User: What is the target, and where does the binder sit on it?
Target sequence: MDENDVMVPGTDATDPHSCPMMSTMVADPRFAVRYTPRDRSYAIEERGDHAPGDLRVVQRIDFCPWCGERLPTDLSEQWWDAVDRVTGGAYELGDPLTSLPEQYRTDAWWRGRFDDEGNPVLGPEP
Starting nanobody: DVQLQESGGGLVQAGGSLRLSCAASGSSFNNLDAGWWRQAPGKEREFVARITRHGRTKLADSVKGRFTISIDSAENTLALQMNRLKPEDTAVYYCFAQDYDGYWGQGTQVTVSS

The predicted pose of the binder on its target:
């Protein structure tokens, strides 16, 4: 069972980058590397103590610091396109994510459908 | 904690312009989807504009061609340039931003007189 809004390192969501060190680091809650399944983004979290419920500042990264390869591009733009399409434009920034179909709160909406550059790779639709 | 503070509101004649700003502390707009909502007395809060963290924009139909949304990364501010203002634009304008959670500013009043 995946958490819909937050990816915590060490949970059951698998990042798509094939570097063993990156996979280890995003899975380990002691390190500040974060992978967010909903939009396929990688980031470094703000250092320091955080109270429960505090927002964490993140800085997105484009390259894996261990293998040097470019990371898969985040899908935040594609997410907005998909959400606009499925809701007819009714979902806006500030609306609760729980008003969306569940797949748009996880990696389910995109997994297997986009290449590393964010271009669709899905075959003919049924 | 991320805090959003709006500024730039005020009284302006119809046809005039205002520029609203929203300063963020505790986060960078480069990591946030951000936007503006407005609420006139007795009305529901209305979407005005958003800009994604990658710079793609959307504007409500009622303000297209008159309003522009932008981010100044160097100053870490979100801006709403409002041109050709109408009395119907009178409202409290709220900054909103989101990475995983969302947060609202306290609002700034814009009043457009005829």
């Amino acid at each position: 069972m995946d958490e819909n809004d937050v990816m915590v390192p060490g949970t059951d969501a698998t990042d798509p980058h094939s570097c063993p060190m990156m996979s280890t680091m995003v899975a380990d809650p002691r390190f500040a590397v974060r992978y967010t399944p909903r939009d396929r983004s990688y980031a470094i979290e703000e250092r320091g103590d955080h109270a429960p419920g505090d927002l964490r500042v993140v800085q997105r990264i484009d390259f894996c610091p261990w293998c040097g390869e470019r990371l898969p591009t985040d899908l935040s733009e594609q997410w907005w396109d998909a959400v606009d399409r499925v809701t007819g434009g009714a979902y806006e920034l500030g609306d609760p994510l729980t008003s969306l179909p569940e797949q748009y709160r996880t990696d389910a909406w995109w997994r297997g459908r986009f290449d590393d550059e964010g271009n669709p790779v899905l075959g003919p639709e049924p | 904690d991320v805090q959003l503070q709006e500024s730039g509101g005020g009284l302006v004649q119809a046809g005039g312009s205002l520029r609203l700003s929203c300063a963020a502390s505790g986060s960078s707009f480069n990591n946030l989807d951000a936007g503006w909502w407005r609420q006139a007395p007795g009305k529901e809060r209305e979407f005005v504009a958003r800009i994604t963290r990658h710079g793609r924009t959307k504007l409500a139909d009622s303000v297209k061609g008159r309003f522009t949304i932008s981010i100044d990364s160097a100053e870490n501010t979100l801006a709403l340039q409002m041109n050709r203002l109408k009395p119907e634009d009178t409202a409290v304008y709220y900054c909103f931003a989101q990475d995983y959670d969302g947060y609202w500013g306290q609002g700034t009043q814009v009043t457009v007189s005829s």

Advisor: The target is a DUF6980 family protein from an unclassified Microbacterium, possibly just one domain of it. The site includes strands bearing Arg34, Val58 and Arg60, loops bearing Leu55, Glu92 and Leu93, and a helical face where Glu77, Asp81 and Asp84 surround Trp80. Numbering runs sequentially along each chain, without an antibody scheme. All structures and binding effects here are predicted, not measured.

User: What does the first trial, A34T/Y103R, do to the nanobody?

Advisor: The pair ranks better and becomes the current lead. Position 34 in CDR1 only grazes target Leu93, as alanine or threonine. In CDR3, Arg103 rests against target Leu55 as the tyrosine did. Elsewhere, binder Arg53 gains a salt bridge to target Asp39. That may contribute, but neither substitution can be credited alone.

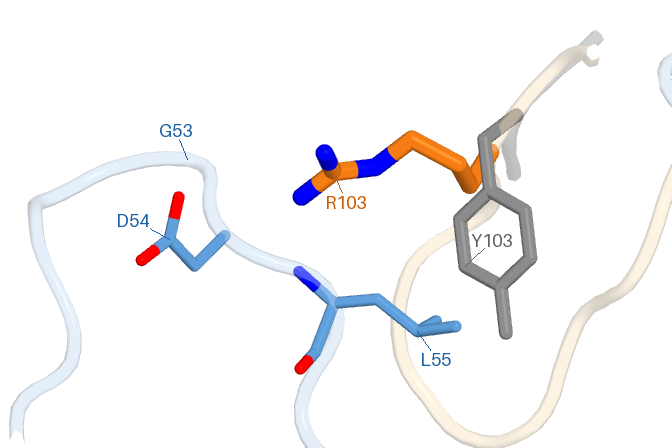
Y103R near target Gly53, Asp54 and Leu55, with the old side chain gray, the new one orange and target residues blue. Here and below, any dashes link polar atoms that lie close in one sampled model; only those that persist from model to model count as bonds in the text.

User: What about D99Q/R103Y, both in CDR3?

Advisor: The ranking is about level, so the current lead stays. Binder Asp99 has a salt bridge to target Arg60, which neutral glutamine trades for packing against target Val58. The restored Tyr103 lies against target Gly53 and Leu55. The added packing may offset the lost charge pair.

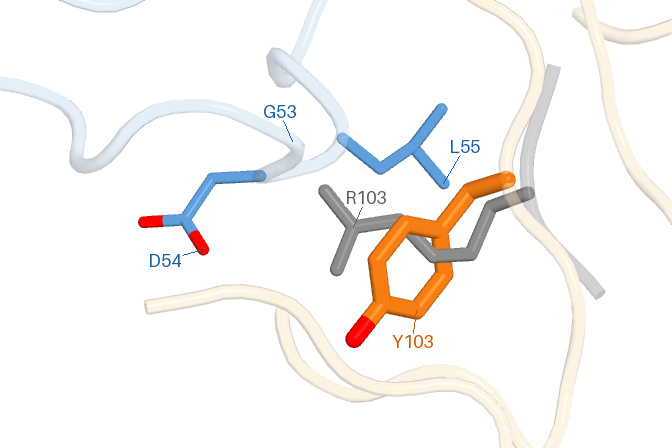
R103Y beside target Gly53, Asp54 and Leu55.

User: And S28T/R103P?

Advisor: The calculation has no real preference, and neither is kept. Thr28 in CDR1 brushes target Val57, Val58 and Gln59, where serine brushes just Gln59. Pro103 has no stable contact, but binder Tyr100 picks up target Leu55, perhaps covering for the arginine.

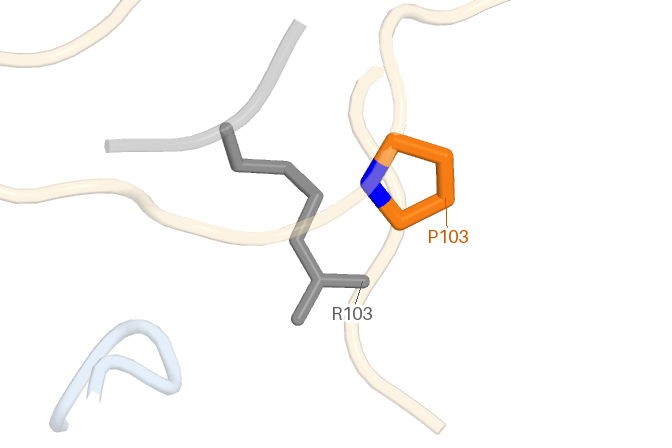
R103P, with the old binder laid onto the new pose and no target residue close enough to draw.

User: How does S27R/R50K fare?

Advisor: It comes out about even, leaving the current lead in place. In CDR1, Arg27 keeps serine's contact with target Val57 and adds a salt bridge to target Glu46. In CDR2, Lys50 still touches target Trp80 and Leu93 but lacks arginine's salt bridges to target Asp84 and Glu92. The effects may cancel, or each may be small.

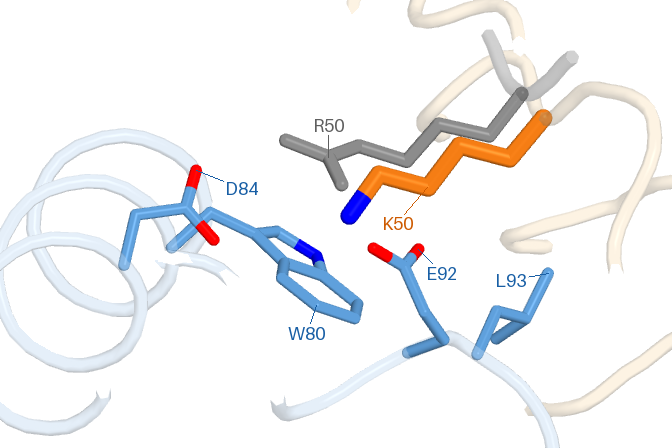
R50K among target Trp80, Asp84, Glu92 and Leu93.

User: What happens with T52K?

Advisor: It is strongly disfavored by the calculation and is dropped. Thr52 in CDR2 hydrogen-bonds to target Glu77 and sits against target Trp80. With lysine, no reliable pose emerges. A positive charge looks suited to this acidic face, but the spot probably has room only for a short side chain.

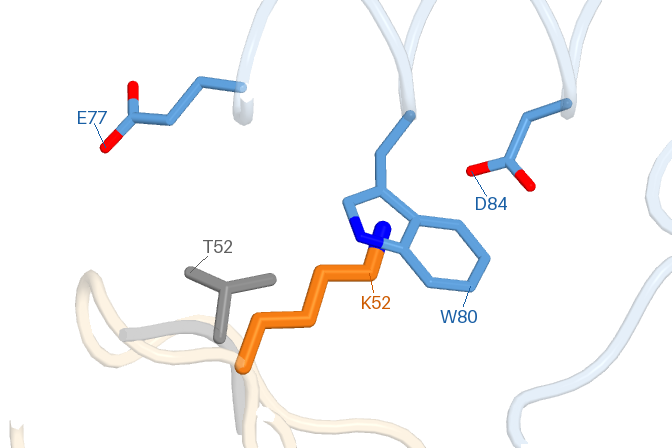
T52K near target Glu77, Trp80 and Asp84.

User: What comes of N31D/Y100F?

Advisor: The prediction is essentially unchanged, and so is the current lead. Asn31 in CDR1 hydrogen-bonds to target Gln59 and the backbone of Val58. Aspartate, lacking the amide donor, lies against target Arg60 instead. In CDR3, the ring at 100 moves from target Arg56 to target Arg34, so its hydroxyl seems dispensable in this combination.

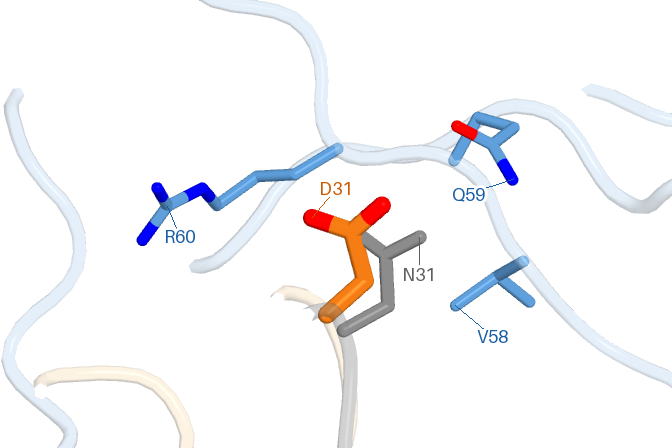
N31D beside target Val58, Gln59 and Arg60.

User: And G35R/R56S?

Advisor: That pair ranks far worse and is discarded. No dependable pose is found, so only the old contacts offer clues. Gly35 in CDR1 just touches target Leu93, where an arginine might not fit. Binder Arg56 in CDR2 forms salt bridges to target Glu77 and Asp81, which serine cannot replace. Either change could be responsible.

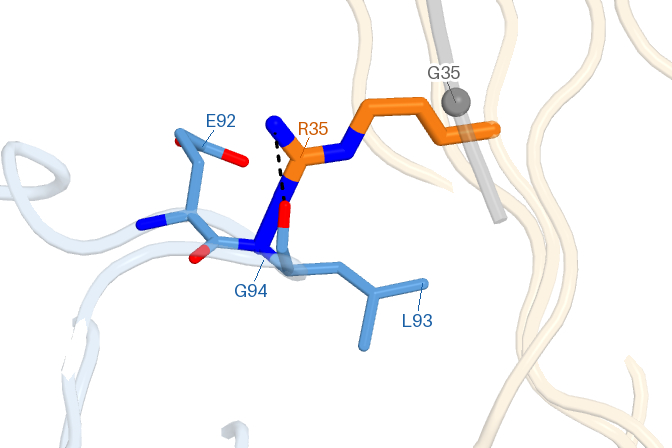
G35R near target Glu92, Leu93 and Gly94.

User: What does N30G/D101G do?

Advisor: It comes out ahead in the prediction and becomes the current lead. Position 30 in CDR1 has no lasting target contact either way. In CDR3, Asp101 leans on target Leu55, whereas glycine only skims target Gly53, Asp54 and Leu55. Binder Gln98 gains a hydrogen bond to the backbone of target Gly94, and binder Leu32 and Asp99 meet target Val57. Glycine may let the loops settle, and removing a negative charge near target Asp54 may help, but the substitutions are not separated.

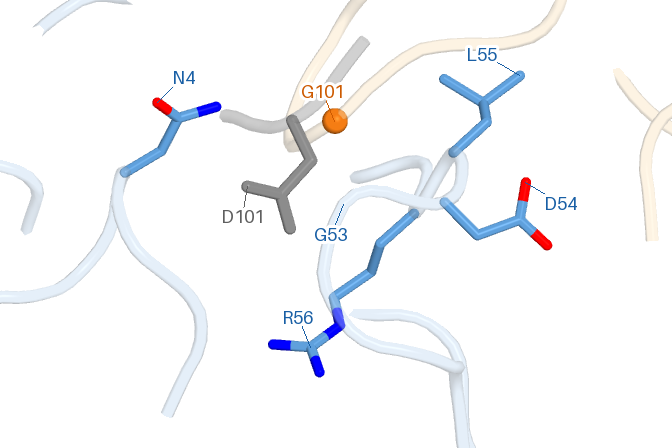
D101G with target Asn4, Gly53, Asp54, Leu55 and Arg56.

User: How about R50S?

Advisor: It is favored by the calculation and carried forward into the current lead. Binder Arg50 touches target Trp80 and Leu93 and forms salt bridges to Asp84 and Glu92. Serine keeps only Leu93. However, binder Arg56 now reaches target Trp80 and Asp84, suggesting that a small residue makes room for a neighbor to do the job. That would fit the lack of gain with the still bulky lysine, though that trial had another substitution.

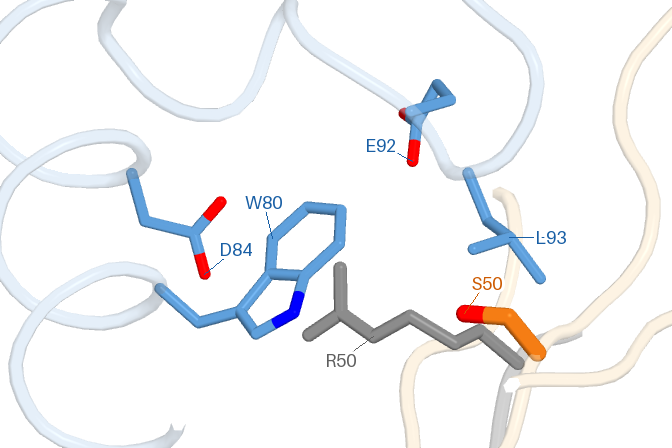
R50S among target Trp80, Asp84, Glu92 and Leu93.

User: What does S27R do on its own?

Advisor: It ranks far worse, so Ser27 stays. Arginine again keeps target Val57 and forms a salt bridge to target Glu46. But binder Lys58, Gln98 and Asp99 lose hydrogen bonds to the target backbone at Tyr91, Gly94 and Val58, respectively. Reaching Glu46 may shift the binder. Since this substitution was tolerated earlier alongside R50K, its cost seems to depend on the surrounding design.

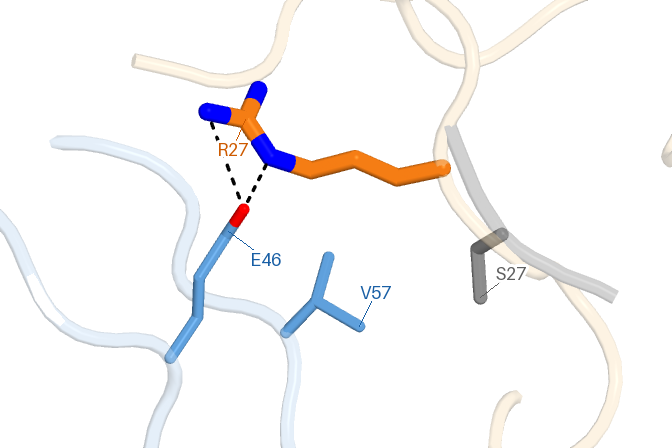
S27R beside target Glu46 and Val57.

User: And R53Q, in CDR2?

Advisor: It is expected to hurt considerably and is not kept. Binder Arg53 forms a salt bridge to target Asp39 while lying close to the like-charged target Arg60. Glutamine replaces that repulsion with a hydrogen bond to Arg60, but loses Asp39, and CDR1 contacts with target Leu55 and Val57 fall away. The salt bridge appears to outweigh the repulsion.

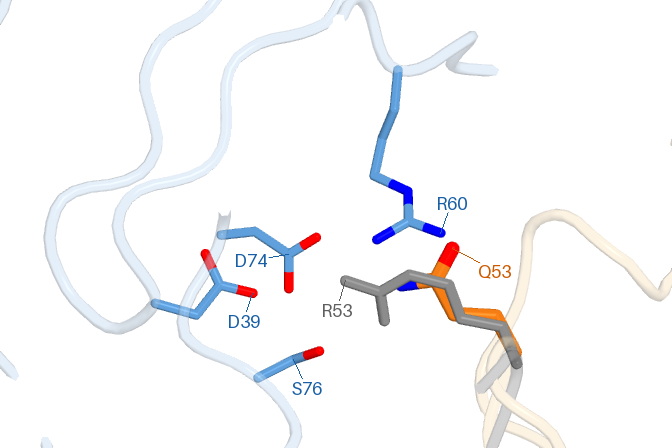
R53Q with target Asp39, Arg60, Asp74 and Ser76.

User: What is the result of A97Q?

Advisor: It falls far behind the current lead in the prediction. Ala97 in CDR3 is only just in reach of target Leu55, and glutamine finds no stable partner. Binder Val2 and Leu32 both lose Leu55, so the larger, polar side chain plausibly disturbs the packing around that leucine.

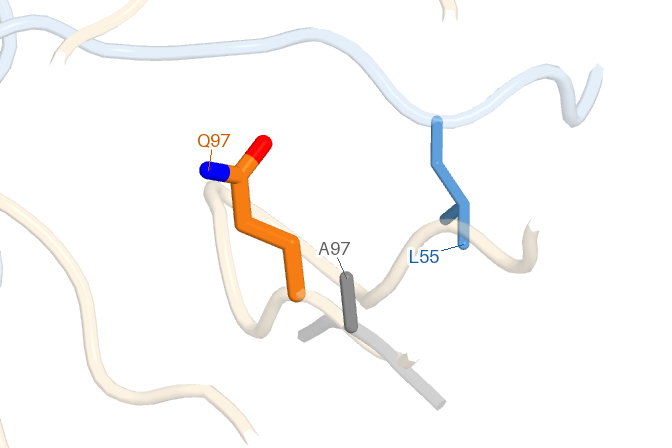
A97Q near target Leu55.

User: What about D99T/R103L?

Advisor: The calculation heavily disfavors it, and the current lead stands. Binder Asp99 now has a hydrogen bond to the backbone of target Val58 as well as its Arg60 salt bridge. Threonine gives these up and bonds to the backbone of target Arg56. Leu103 keeps target Leu55 but loses the salt bridge Arg103 now makes with target Asp54. Both positions tolerated change earlier, so these charges may matter more in the present arrangement.

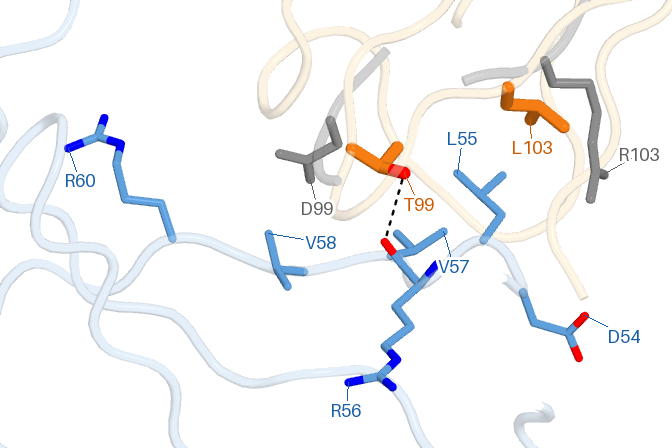
D99T and R103L with target Asp54, Leu55, Arg56, Val57, Val58 and Arg60.

User: And D99N/Y100D?

Advisor: It ranks worse and is set aside. Asn99 also loses target Arg60 and bonds to the backbone of target Arg56. Binder Tyr100 spreads across target Asp5, Arg34, Thr36, Arg56 and Val58, with hydrogen bonds to Thr36 and the Arg56 backbone. Aspartate retains only Arg34, adding a salt bridge there. That probably cannot replace the ring's broad contact, though either substitution could carry the cost.

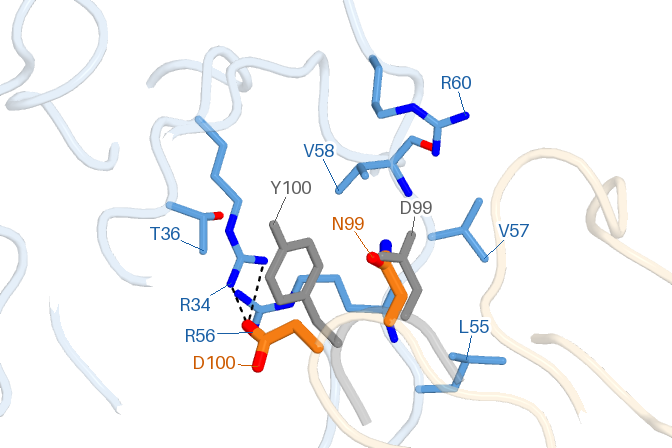
Y100D and D99N with target Arg34, Thr36, Leu55, Arg56, Val57, Val58 and Arg60.

User: How does R53H/K58T do?

Advisor: It comes out well behind in the prediction, a large drop, and is not adopted. Like glutamine, His53 hydrogen-bonds to target Arg60 but misses Asp39. Lys58, also in CDR2, forms salt bridges to target Asp84 and Glu92 and hydrogen bonds to the backbone of Gly89 and Tyr91. The short, neutral threonine hardly reaches Glu92. Both losses plausibly contribute.

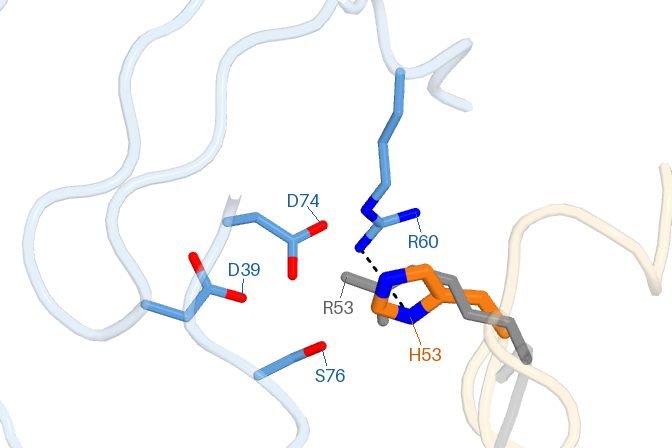
R53H with target Asp39, Arg60, Asp74 and Ser76.

User: What happens with K58L/F96M?

Advisor: This is expected to hurt badly, so the current lead remains. The variant has no trustworthy pose. Leucine cannot supply the charge or hydrogen bonds of binder Lys58, and flexible methionine may cover target Leu93 and Gly94 less well than Phe96 in CDR3. Their shares of the loss are unknown.

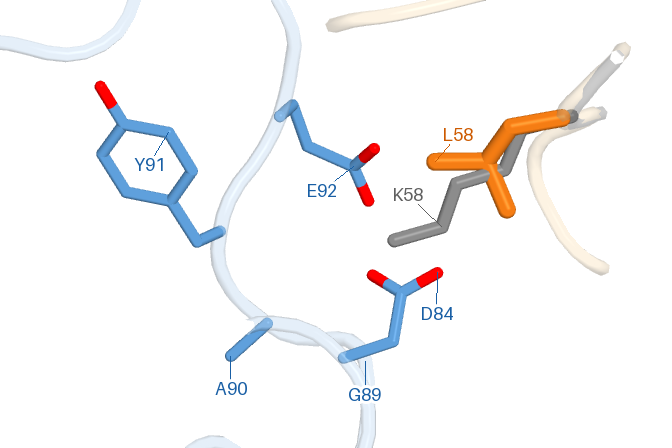
K58L near target Asp84, Gly89, Ala90, Tyr91 and Glu92, with the variant laid onto the earlier design's pose.

User: And Y100W/R103N?

Advisor: The pair ranks much worse and is dropped. Binder Trp100 keeps target Arg34, Thr36 and Arg56, but loses Asp5, Val58 and the hydrogen bond to Thr36. Asn103 stays on target Leu55 without the Asp54 salt bridge, and binder Gly102 loses its backbone bond to Leu55. The bigger ring, the missing charge or both may unsettle CDR3.

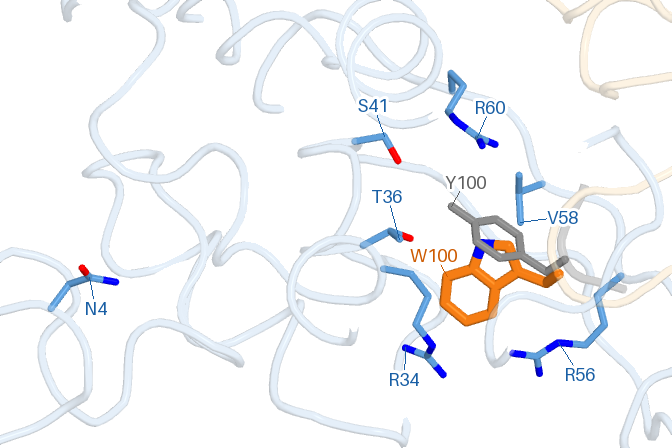
Y100W with target Asn4, Arg34, Thr36, Ser41, Arg56, Val58 and Arg60.

User: Which design is best overall?

Advisor: The one carrying N30G/A34T/R50S/D101G/Y103R. It ranks far better than the start, and its predicted interface is moderately confident.
Final sequence: DVQLQESGGGLVQAGGSLRLSCAASGSSFGNLDTGWWRQAPGKEREFVASITRHGRTKLADSVKGRFTISIDSAENTLALQMNRLKPEDTAVYYCFAQDYGGRWGQGTQVTVSS

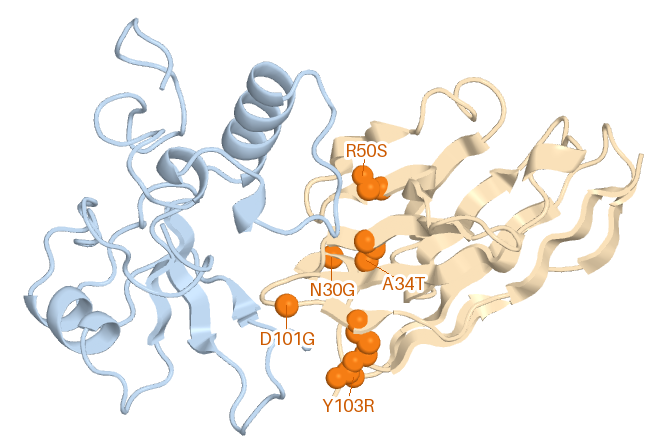
The final complex, with the target pale blue, the binder pale orange and side chains that differ from the start as orange spheres.

User: So what does this target want from a binder?

Advisor: The predictions favor long, positive side chains facing its acidic groups: binder Arg53 for target Asp39, binder Arg56 for Asp81 and Asp84, and binder Lys58 for Asp84 and Glu92. Of these, only Arg53 is tested alone. They also favor small residues nearby, with binder Ser50 leaving room and Thr52 fitting against target Glu77 and Trp80.

The target's leucines take hydrophobic cover, Leu93 from binder Phe96 and Leu55 from binder Val2 and Leu32. In CDR3, the favored arrangement has Asp99 paired with target Arg60, Tyr100 lying across target Arg34 and Thr36, glycine at 101 and Arg103 beside target Asp54, although that evidence comes from combined substitutions.

In the final design, the predictions argue against long side chains at binder positions 27, 52 and 97, against removing the charge at 53, and more tentatively against bulk at 35 or a neutral residue at 58. A new salt bridge is not expected to help if it costs the packing and backbone hydrogen bonds already in place.